# Building a nanobody surface for UPF0301 protein NIDE3217

The target is UPF0301 protein NIDE3217, a bacterial protein from Nitrospirota, and the binder is a nanobody, a single antibody domain that reads its target mainly through three loops, CDR1 to CDR3. The site poses a mixed chemical problem. The target offers greasy side chains (L38, M79, Y126) beside a strongly polar stretch (Q74, N76, Q77), an acid (E31), and several glycines that present almost nothing but backbone. A binder must fill the greasy parts without leaving the polar groups unpartnered.

Every structure and every effect on binding described here was computed by a structure prediction model, not measured, so whether any of these designs really binds is unknown.

Target sequence: MSIPLGKGILLVAAPALNDPNFRQTVVLLCEHGPEGALGVIVNRPTAMSISEALPQVPILEGQPHVLYSGGPVQTNQVMMLYRINQTPENSHQVFDGVCLGGDLEIMERILMEQPGKESFRAYLGYSGWGPGQLESEMQTGSWITLPADPSIVFEKEPTRIWSDIFLSLDDTSRHYADMPFDPSSN

Starting nanobody: QVQLVESGGGLVQAGGSLRLSCAASGLTVSDYNMGWFRQAPGKEREFVAAILKIGFTAYADSVKGRFTISRDNSKNTQYLQMNSLKPEDTAVYYCAATGHWNVDEAGNYSYWGQGTQVTVSS

In silico complex, binder last:
Amino acid sequence: MSIPLGKGILLVAAPALNDPNFRQTVVLLCEHGPEGALGVIVNRPTAMSISEALPQVPILEGQPHVLYSGGPVQTNQVMMLYRINQTPENSHQVFDGVCLGGDLEIMERILMEQPGKESFRAYLGYSGWGPGQLESEMQTGSWITLPADPSIVFEKEPTRIWSDIFLSLDDTSRHYADMPFDPSSN
Amino acid sequence: QVQLVESGGGLVQAGGSLRLSCAASGLTVSDYNMGWFRQAPGKEREFVAAILKIGFTAYADSVKGRFTISRDNSKNTQYLQMNSLKPEDTAVYYCAATGHWNVDEAGNYSYWGQGTQVTVSS
């Protein structure tokens, strides 16, 4: 059930985690080391489209992509996860073929080459941990760890991700799969 | 021994521009999240901008769209380009470095420069 901390894993909020910033969240861990960790919440869509957040970017006009809330740090900044085979110079590879970046030129390239909604996702803000902080939260049982999966990040219905993970676990975990998703805990 | 040395401050008219530089020694800027903070007289130090080691940039709402943070790894230097300056931007500007990913909190920064004065006249 638990795997070691590192980039390219999912942090799944335990049912008892009550912090409003992370309750019922799934976080893709994008960086992890002695100085701390960085991630994005993958299952908290907002009502705002990318075109509303970046109105000065013409290629976004009419695009249906909504922004996700990536976490409580720097909530006025946009980060992007995208699928690409070659890591661009100013991007960060998170796991097989998935990069984190903020470069509008890369976003424009992806929209032109792969206009489907499963090729990238945009996030307002990110999740950050200081030195030793995530490790301490693991010891208190705040998070369950799983390998990252592109279908969970890009394809699965966001309101179902957290509960479906618990549905796939043993019988003692299945009652959590029936808990209603509460977007107000965001 | 780590040193961060700011330069480029000065007096400028409202609407003008300045470019601040922060030359680092004893650390490699690309290994750190690098930030700029400012402090006006009688006020607490406030976050201005940061560039994360993964290339992502972050800005305070008061400067977004006017200020641009960048770095040049070959010169081990970060920069703050300040455009459309206003009298309320008058402050001492500090370069800082941290490994912490919550970059908008001054308490998370381990290394600080001495500061450079920016004064914007009306």

Residues are numbered sequentially along each chain, not by an antibody scheme. In the starting model, the binder's CDR2 residues L52, I54 and F56 packed against the target's greasy side chains, W101 in CDR3 lay over E31, G36, A37 and L38, and D104 hydrogen-bonded to Q74. Each design below is compared with the working design, the best one so far.

## Y59Q with N102T

The first design changed two residues. Y59, at the end of CDR2, made hydrogen bonds through its backbone to the target's N76 and Q77. N102, in CDR3, packed against the target's G128. The substitutions brought in a glutamine and a threonine, both polar.

The pair was predicted to bind about as well as the starting design, which remained the working design. Q59 kept the backbone bond to N76 but not the one to Q77, while T102 moved to V73. Since Y59 had worked through its backbone, changing its side chain may simply have mattered little.

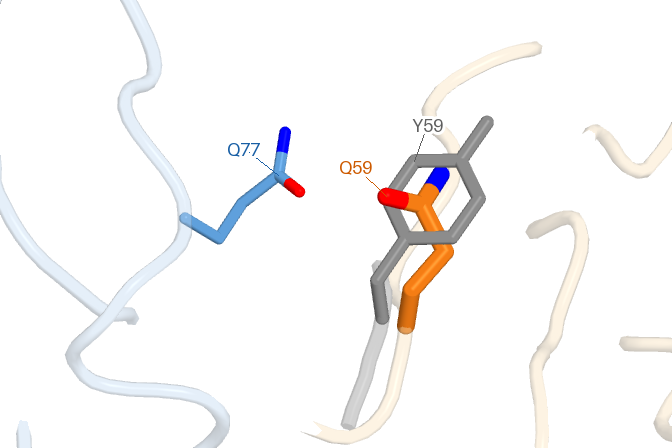
Close-up of Y59Q, with the old side chain in gray, the new one in orange and the target's Q77 in blue. In every panel, a dashed line is a polar contact in that particular model; some don't hold up in repeat predictions, and the text doesn't count them.

## G99W

G99 sits early in CDR3 and made only glancing contact with the target's E35. This substitution replaced the smallest residue with the largest.

The design was a poorer predicted binder, and the working design stayed as it was. The model could not place W99 with confidence, so its new contacts are unknown. A likely reason is size: a bulky ring had to fit where there had been no side chain at all.

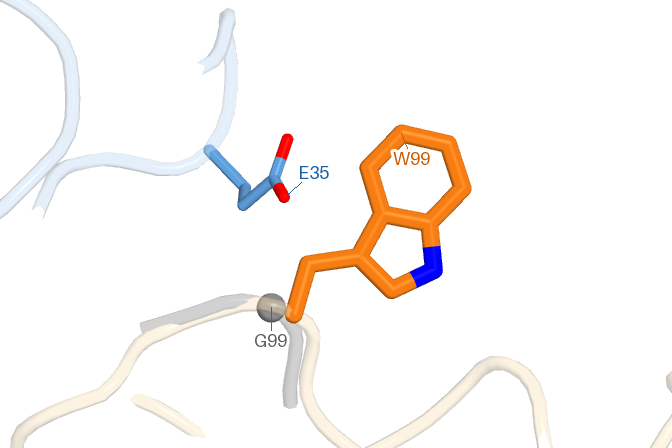
Close-up of G99W beside the target's E35.

## I54L, A58N and H100G

Three substitutions came together here. I54, in the middle of CDR2, packed on the target's L38 and H92. A58, further along the same loop, packed on Q74 and Q77. H100, in CDR3, lay against G130 and P131.

The combination was a better predicted binder and became the working design. L54 kept H92 but lost L38, and G100 was left with only loose contact to E35 and W129. N58 hydrogen-bonded to the target's Q74 and N76 and also packed on Q77. An amide among amides is a sound polar match, so N58 may have helped, but this design cannot divide the gain among its three changes.

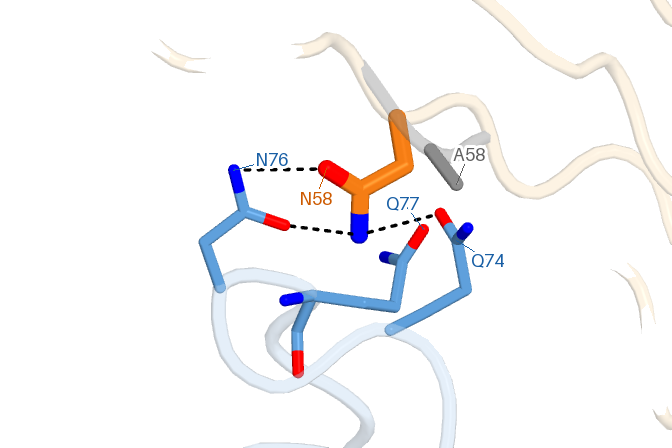
Close-up of A58N with the target's Q74, N76 and Q77.

## W101V with D104Q

Both substitutions fell in CDR3. W101 packed on the target's E31, G36, A37, L38, Y126 and G128, and its backbone hydrogen-bonded to Y126. D104 packed on V73 and Q74, and its side chain hydrogen-bonded to both the side chain and the backbone of Q74. Valine is much smaller than tryptophan, and glutamine is polar but uncharged.

The pair was predicted to weaken binding greatly, so the working design was kept. Neither new residue could be placed with confidence. Losing the broad aromatic surface of W101 is a plausible cause, though the loss of the acid at 104 may have contributed just as much.

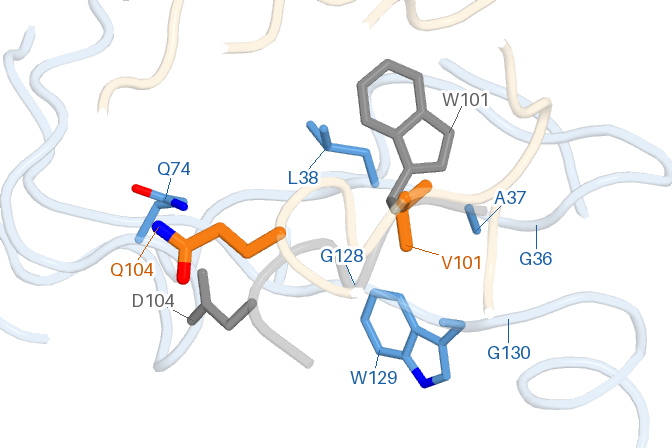
Close-up of W101V and D104Q with the target's G36, A37, L38, Q74, G128, W129 and G130.

## S110D

S110 lies near the end of CDR3 and had no steady contact with the target. The substitution put a negative charge there.

This design was a better predicted binder and became the working design. Yet D110 touched nothing on the target either, and the only change recorded at the interface was a loss, F56's packing on Q77. The contacts do not explain the gain.

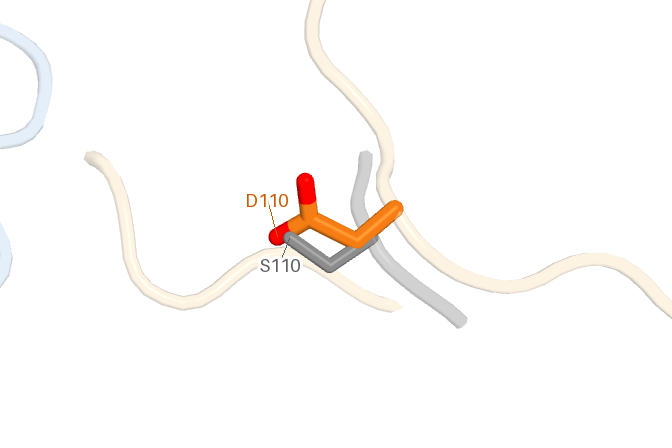
Close-up of S110D, with no target residue near enough to be drawn.

## V29I

V29 belongs to CDR1 and, like S110 before it, had no steady contact with the target. Isoleucine is only slightly larger and just as greasy.

Even so, the design was a poorer predicted binder, and the working design did not change. I29 made no target contact, so the interface offers no reason for the drop.

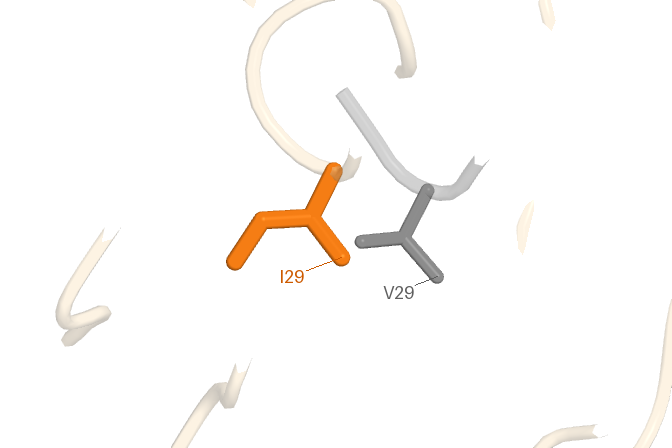
Close-up of V29I, with no target residue near enough to be drawn.

## V103I with A106L

Both substitutions enlarged greasy residues in CDR3. V103 packed on the target's Q74, while A106 had no steady target contact.

Together they made a better predicted binder, which became the working design. I103 still packed on Q74, and L106 still touched nothing on the target. The contacts were essentially unchanged, so they neither account for the gain nor show which substitution mattered.

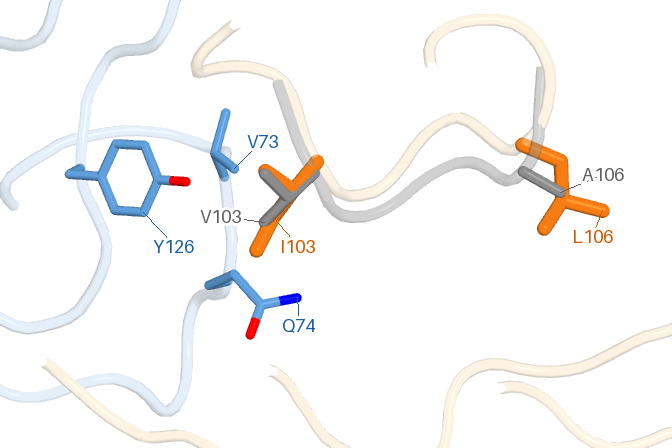
Close-up of V103I and A106L with the target's V73, Q74 and Y126.

## N58F with W101I

This design altered both CDR2 and CDR3. N58 hydrogen-bonded to the target's Q74 and N76 and packed on N76 and Q77. W101 covered E31, G36, A37, L38 and G128, with backbone hydrogen bonds to Y126 and W129. The first substitution traded an amide for a greasy ring, the second a ring for a smaller branched chain.

Predicted binding fell sharply, and the working design was retained. Neither residue settled into a confident position. Phenylalanine cannot replace the side-chain hydrogen bonds of N58, and isoleucine, like valine earlier, is smaller than tryptophan and not aromatic. Either loss could be responsible.

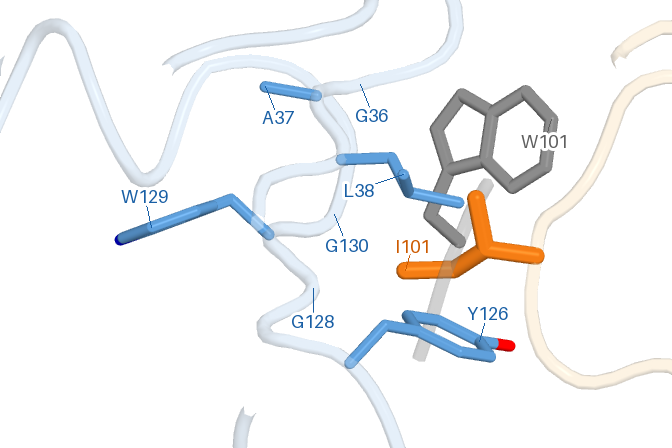
Close-up of W101I with the target's G36, A37, L38, Y126, G128, W129 and G130.

## L52N with D104P

L52, at the start of CDR2, packed on the target's Y126. D104 still held Q74 through its side chain and packed on V73. Asparagine made position 52 polar, and proline removed the acid at 104.

The design was a far poorer predicted binder, and the working design stood. Neither replacement could be placed with confidence. Proline has no side-chain group able to hydrogen-bond to Q74, and asparagine is a poor match for a greasy contact, but the pair does not reveal which hurt more.

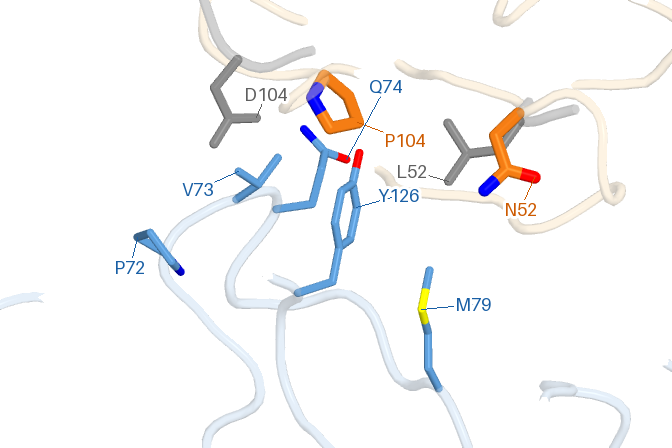
Close-up of L52N and D104P, laid onto the earlier design's pose, with the target's P72, V73, Q74, M79 and Y126.

## L52S

Here position 52 was tested alone. L52 again started out packed on the target's Y126, and serine is both smaller and more polar.

This single substitution was predicted to weaken binding greatly, and it was not carried forward. S52 made no steady target contact. Elsewhere, F47 lost its packing on Q74, the backbone of T57 lost its hydrogen bond to Q77, and W101 no longer packed on E31. The likeliest reason is the loss of greasy bulk against Y126.

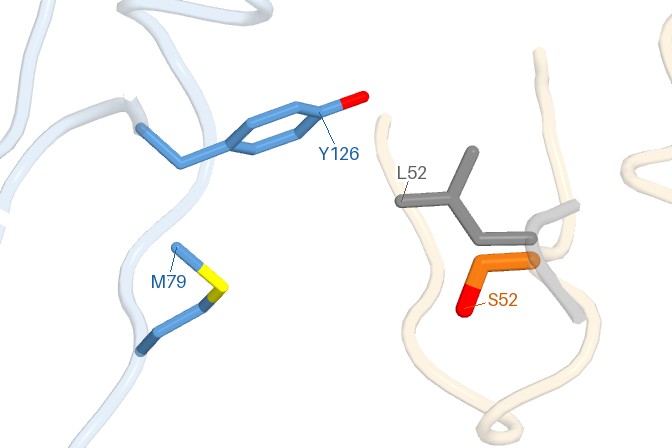
Close-up of L52S with the target's M79 and Y126.

## L54F

L54 packed on the target's H92. Phenylalanine kept the position greasy but made it larger and aromatic.

The result was a much poorer predicted binder, so L54 stayed in the working design. F54 actually touched more of the target, packing on E31 and L38 as well as H92. Meanwhile F47 lost Q74, and W101 lost G36 and G128. The larger ring may have gained its contacts at its neighbors' expense.

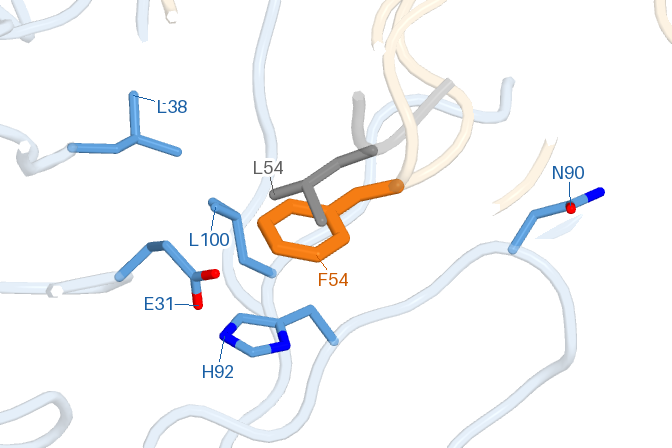
Close-up of L54F with the target's E31, L38, N90, H92 and L100.

## G100H

G100, in CDR3, made only loose contact with the target's E35 and W129. This substitution restored the histidine of the starting nanobody, now among different neighbors.

It was a better predicted binder and became the working design. H100 packed on W129, G130 and P131, and its side chain hydrogen-bonded to the backbone of G130; N102 also gained packing on V73. A ring that can both pack and hydrogen-bond plausibly offers more here than a bare glycine. It also suggests that the earlier three-part gain did not depend on H100G.

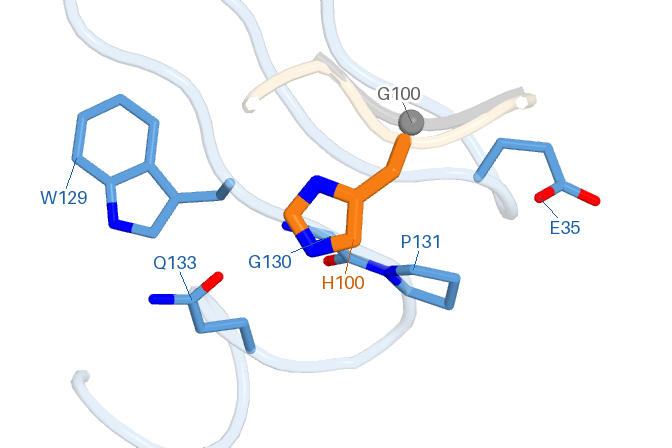
Close-up of G100H with the target's E35, W129, G130, P131 and Q133.

## H100L, N102Q and D104L

Three CDR3 residues changed at once. H100 had the contacts just described, N102 packed on the target's V73, and D104 packed on V73 and Q74 while hydrogen-bonding to Q74. Leucine replaced both the histidine and the acid, and glutamine lengthened the amide at 102.

The design was a far poorer predicted binder, leaving the working design in place. None of the three could be placed with confidence. Leucine cannot make the side-chain hydrogen bonds of either H100 or D104, which may be the reason, but the shares cannot be separated.

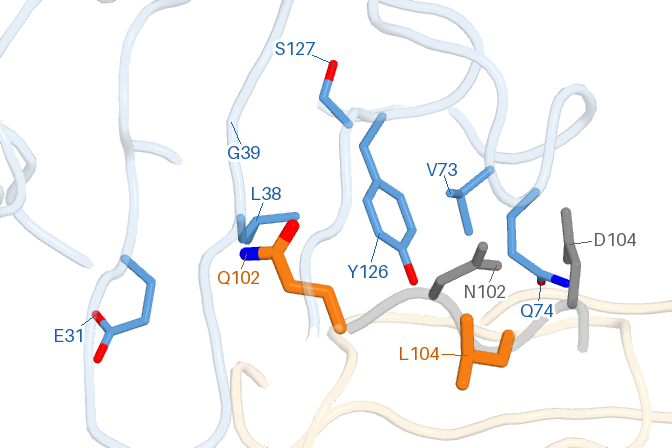
Close-up of N102Q and D104L, laid onto the earlier design's pose, with the target's E31, L38, G39, V73, Q74, Y126 and S127.

## F56V

F56, in CDR2, packed on the target's M79, L100 and G101. Valine is also greasy, but smaller and without a ring.

Alone, this substitution was predicted to weaken binding greatly, and F56 was kept. V56 came only loosely near Q77, M79, G101 and G102. Greasiness by itself was evidently not enough in the model; the size of the ring probably mattered.

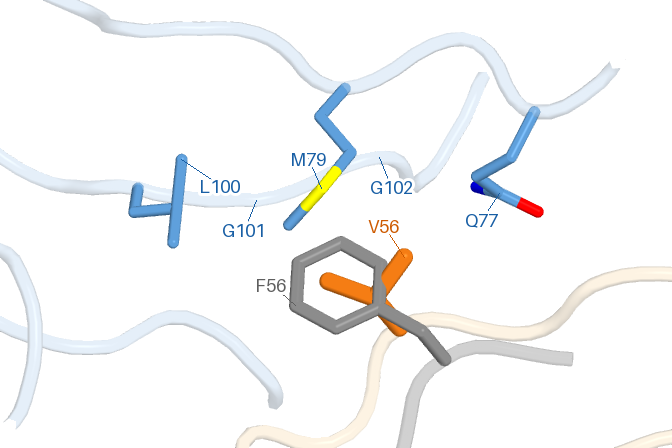
Close-up of F56V with the target's Q77, M79, L100, G101 and G102.

## L54Y

Position 54 was tried once more. L54 packed on the target's H92, and tyrosine offered an aromatic ring carrying a hydroxyl group.

This too was a far poorer predicted binder, and the working design was unchanged. Y54 kept H92 and hydrogen-bonded to E31, while the binder's K53 formed a salt bridge with E31. Against that, F47 lost Q74, and both Y59 and D61 lost their hydrogen bonds to N76. As with phenylalanine, the added bulk may have cost more nearby than it gained.

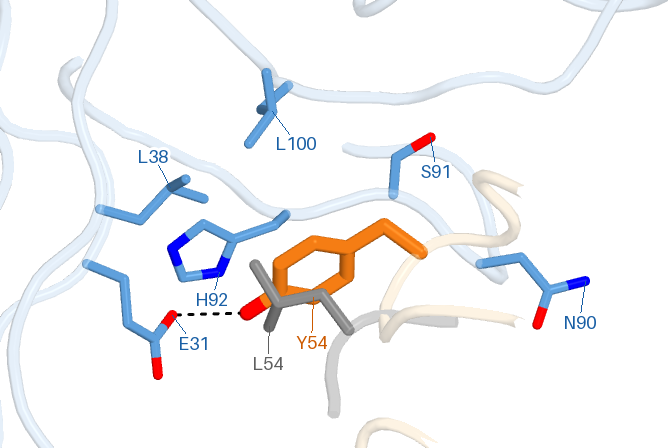
Close-up of L54Y with the target's E31, L38, N90, S91, H92 and L100.

## The final design

The best design overall was the one reached with G100H. It differs from the starting nanobody by I54L, A58N, V103I, A106L and S110D, and is a far better predicted binder.

Final nanobody: QVQLVESGGGLVQAGGSLRLSCAASGLTVSDYNMGWFRQAPGKEREFVAAILKLGFTNYADSVKGRFTISRDNSKNTQYLQMNSLKPEDTAVYYCAATGHWNIDELGNYDYWGQGTQVTVSS

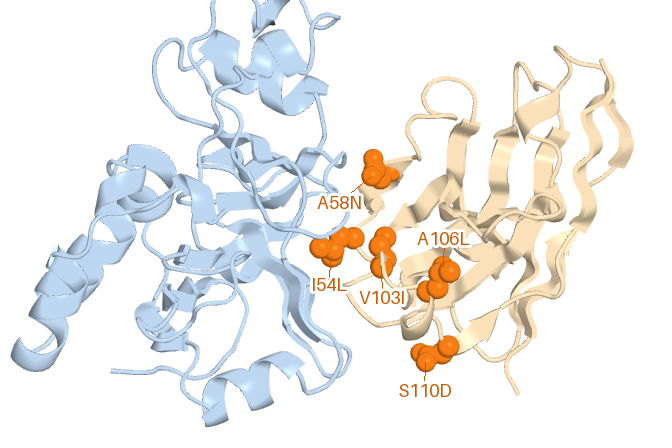
The whole final complex, with the target in pale blue, the binder in pale orange and the side chains that differ from the start as orange spheres.

## What this target wants from a binder

The predictions favor a greasy CDR2 with carefully sized side chains. Position 52 needs a greasy residue such as leucine against the target's Y126; serine alone was costly. Position 56 needs a full aromatic ring against M79, L100 and G101, since valine fell short. Position 54 favors leucine over phenylalanine or tyrosine beside H92, although leucine was never compared with the original isoleucine by itself.

The polar stretch calls for polar partners. N58 suits Q74 and N76, though its benefit was never isolated. D104 appears to be a key partner for Q74: glutamine, proline and leucine all accompanied large losses, but always alongside other changes. The same caution applies to W101, whose broad ring covers E31 through L38; valine and isoleucine both appeared in much poorer designs. At position 100, histidine is favored over glycine, while leucine was tried only in a failing combination.

What to avoid, then, is polarity at 52, extra bulk at 54 or 99, and a shrunken side chain at 56. Finally, positions 29 and 110 shifted the predictions without touching the target, a reminder that a contact list does not tell the whole story.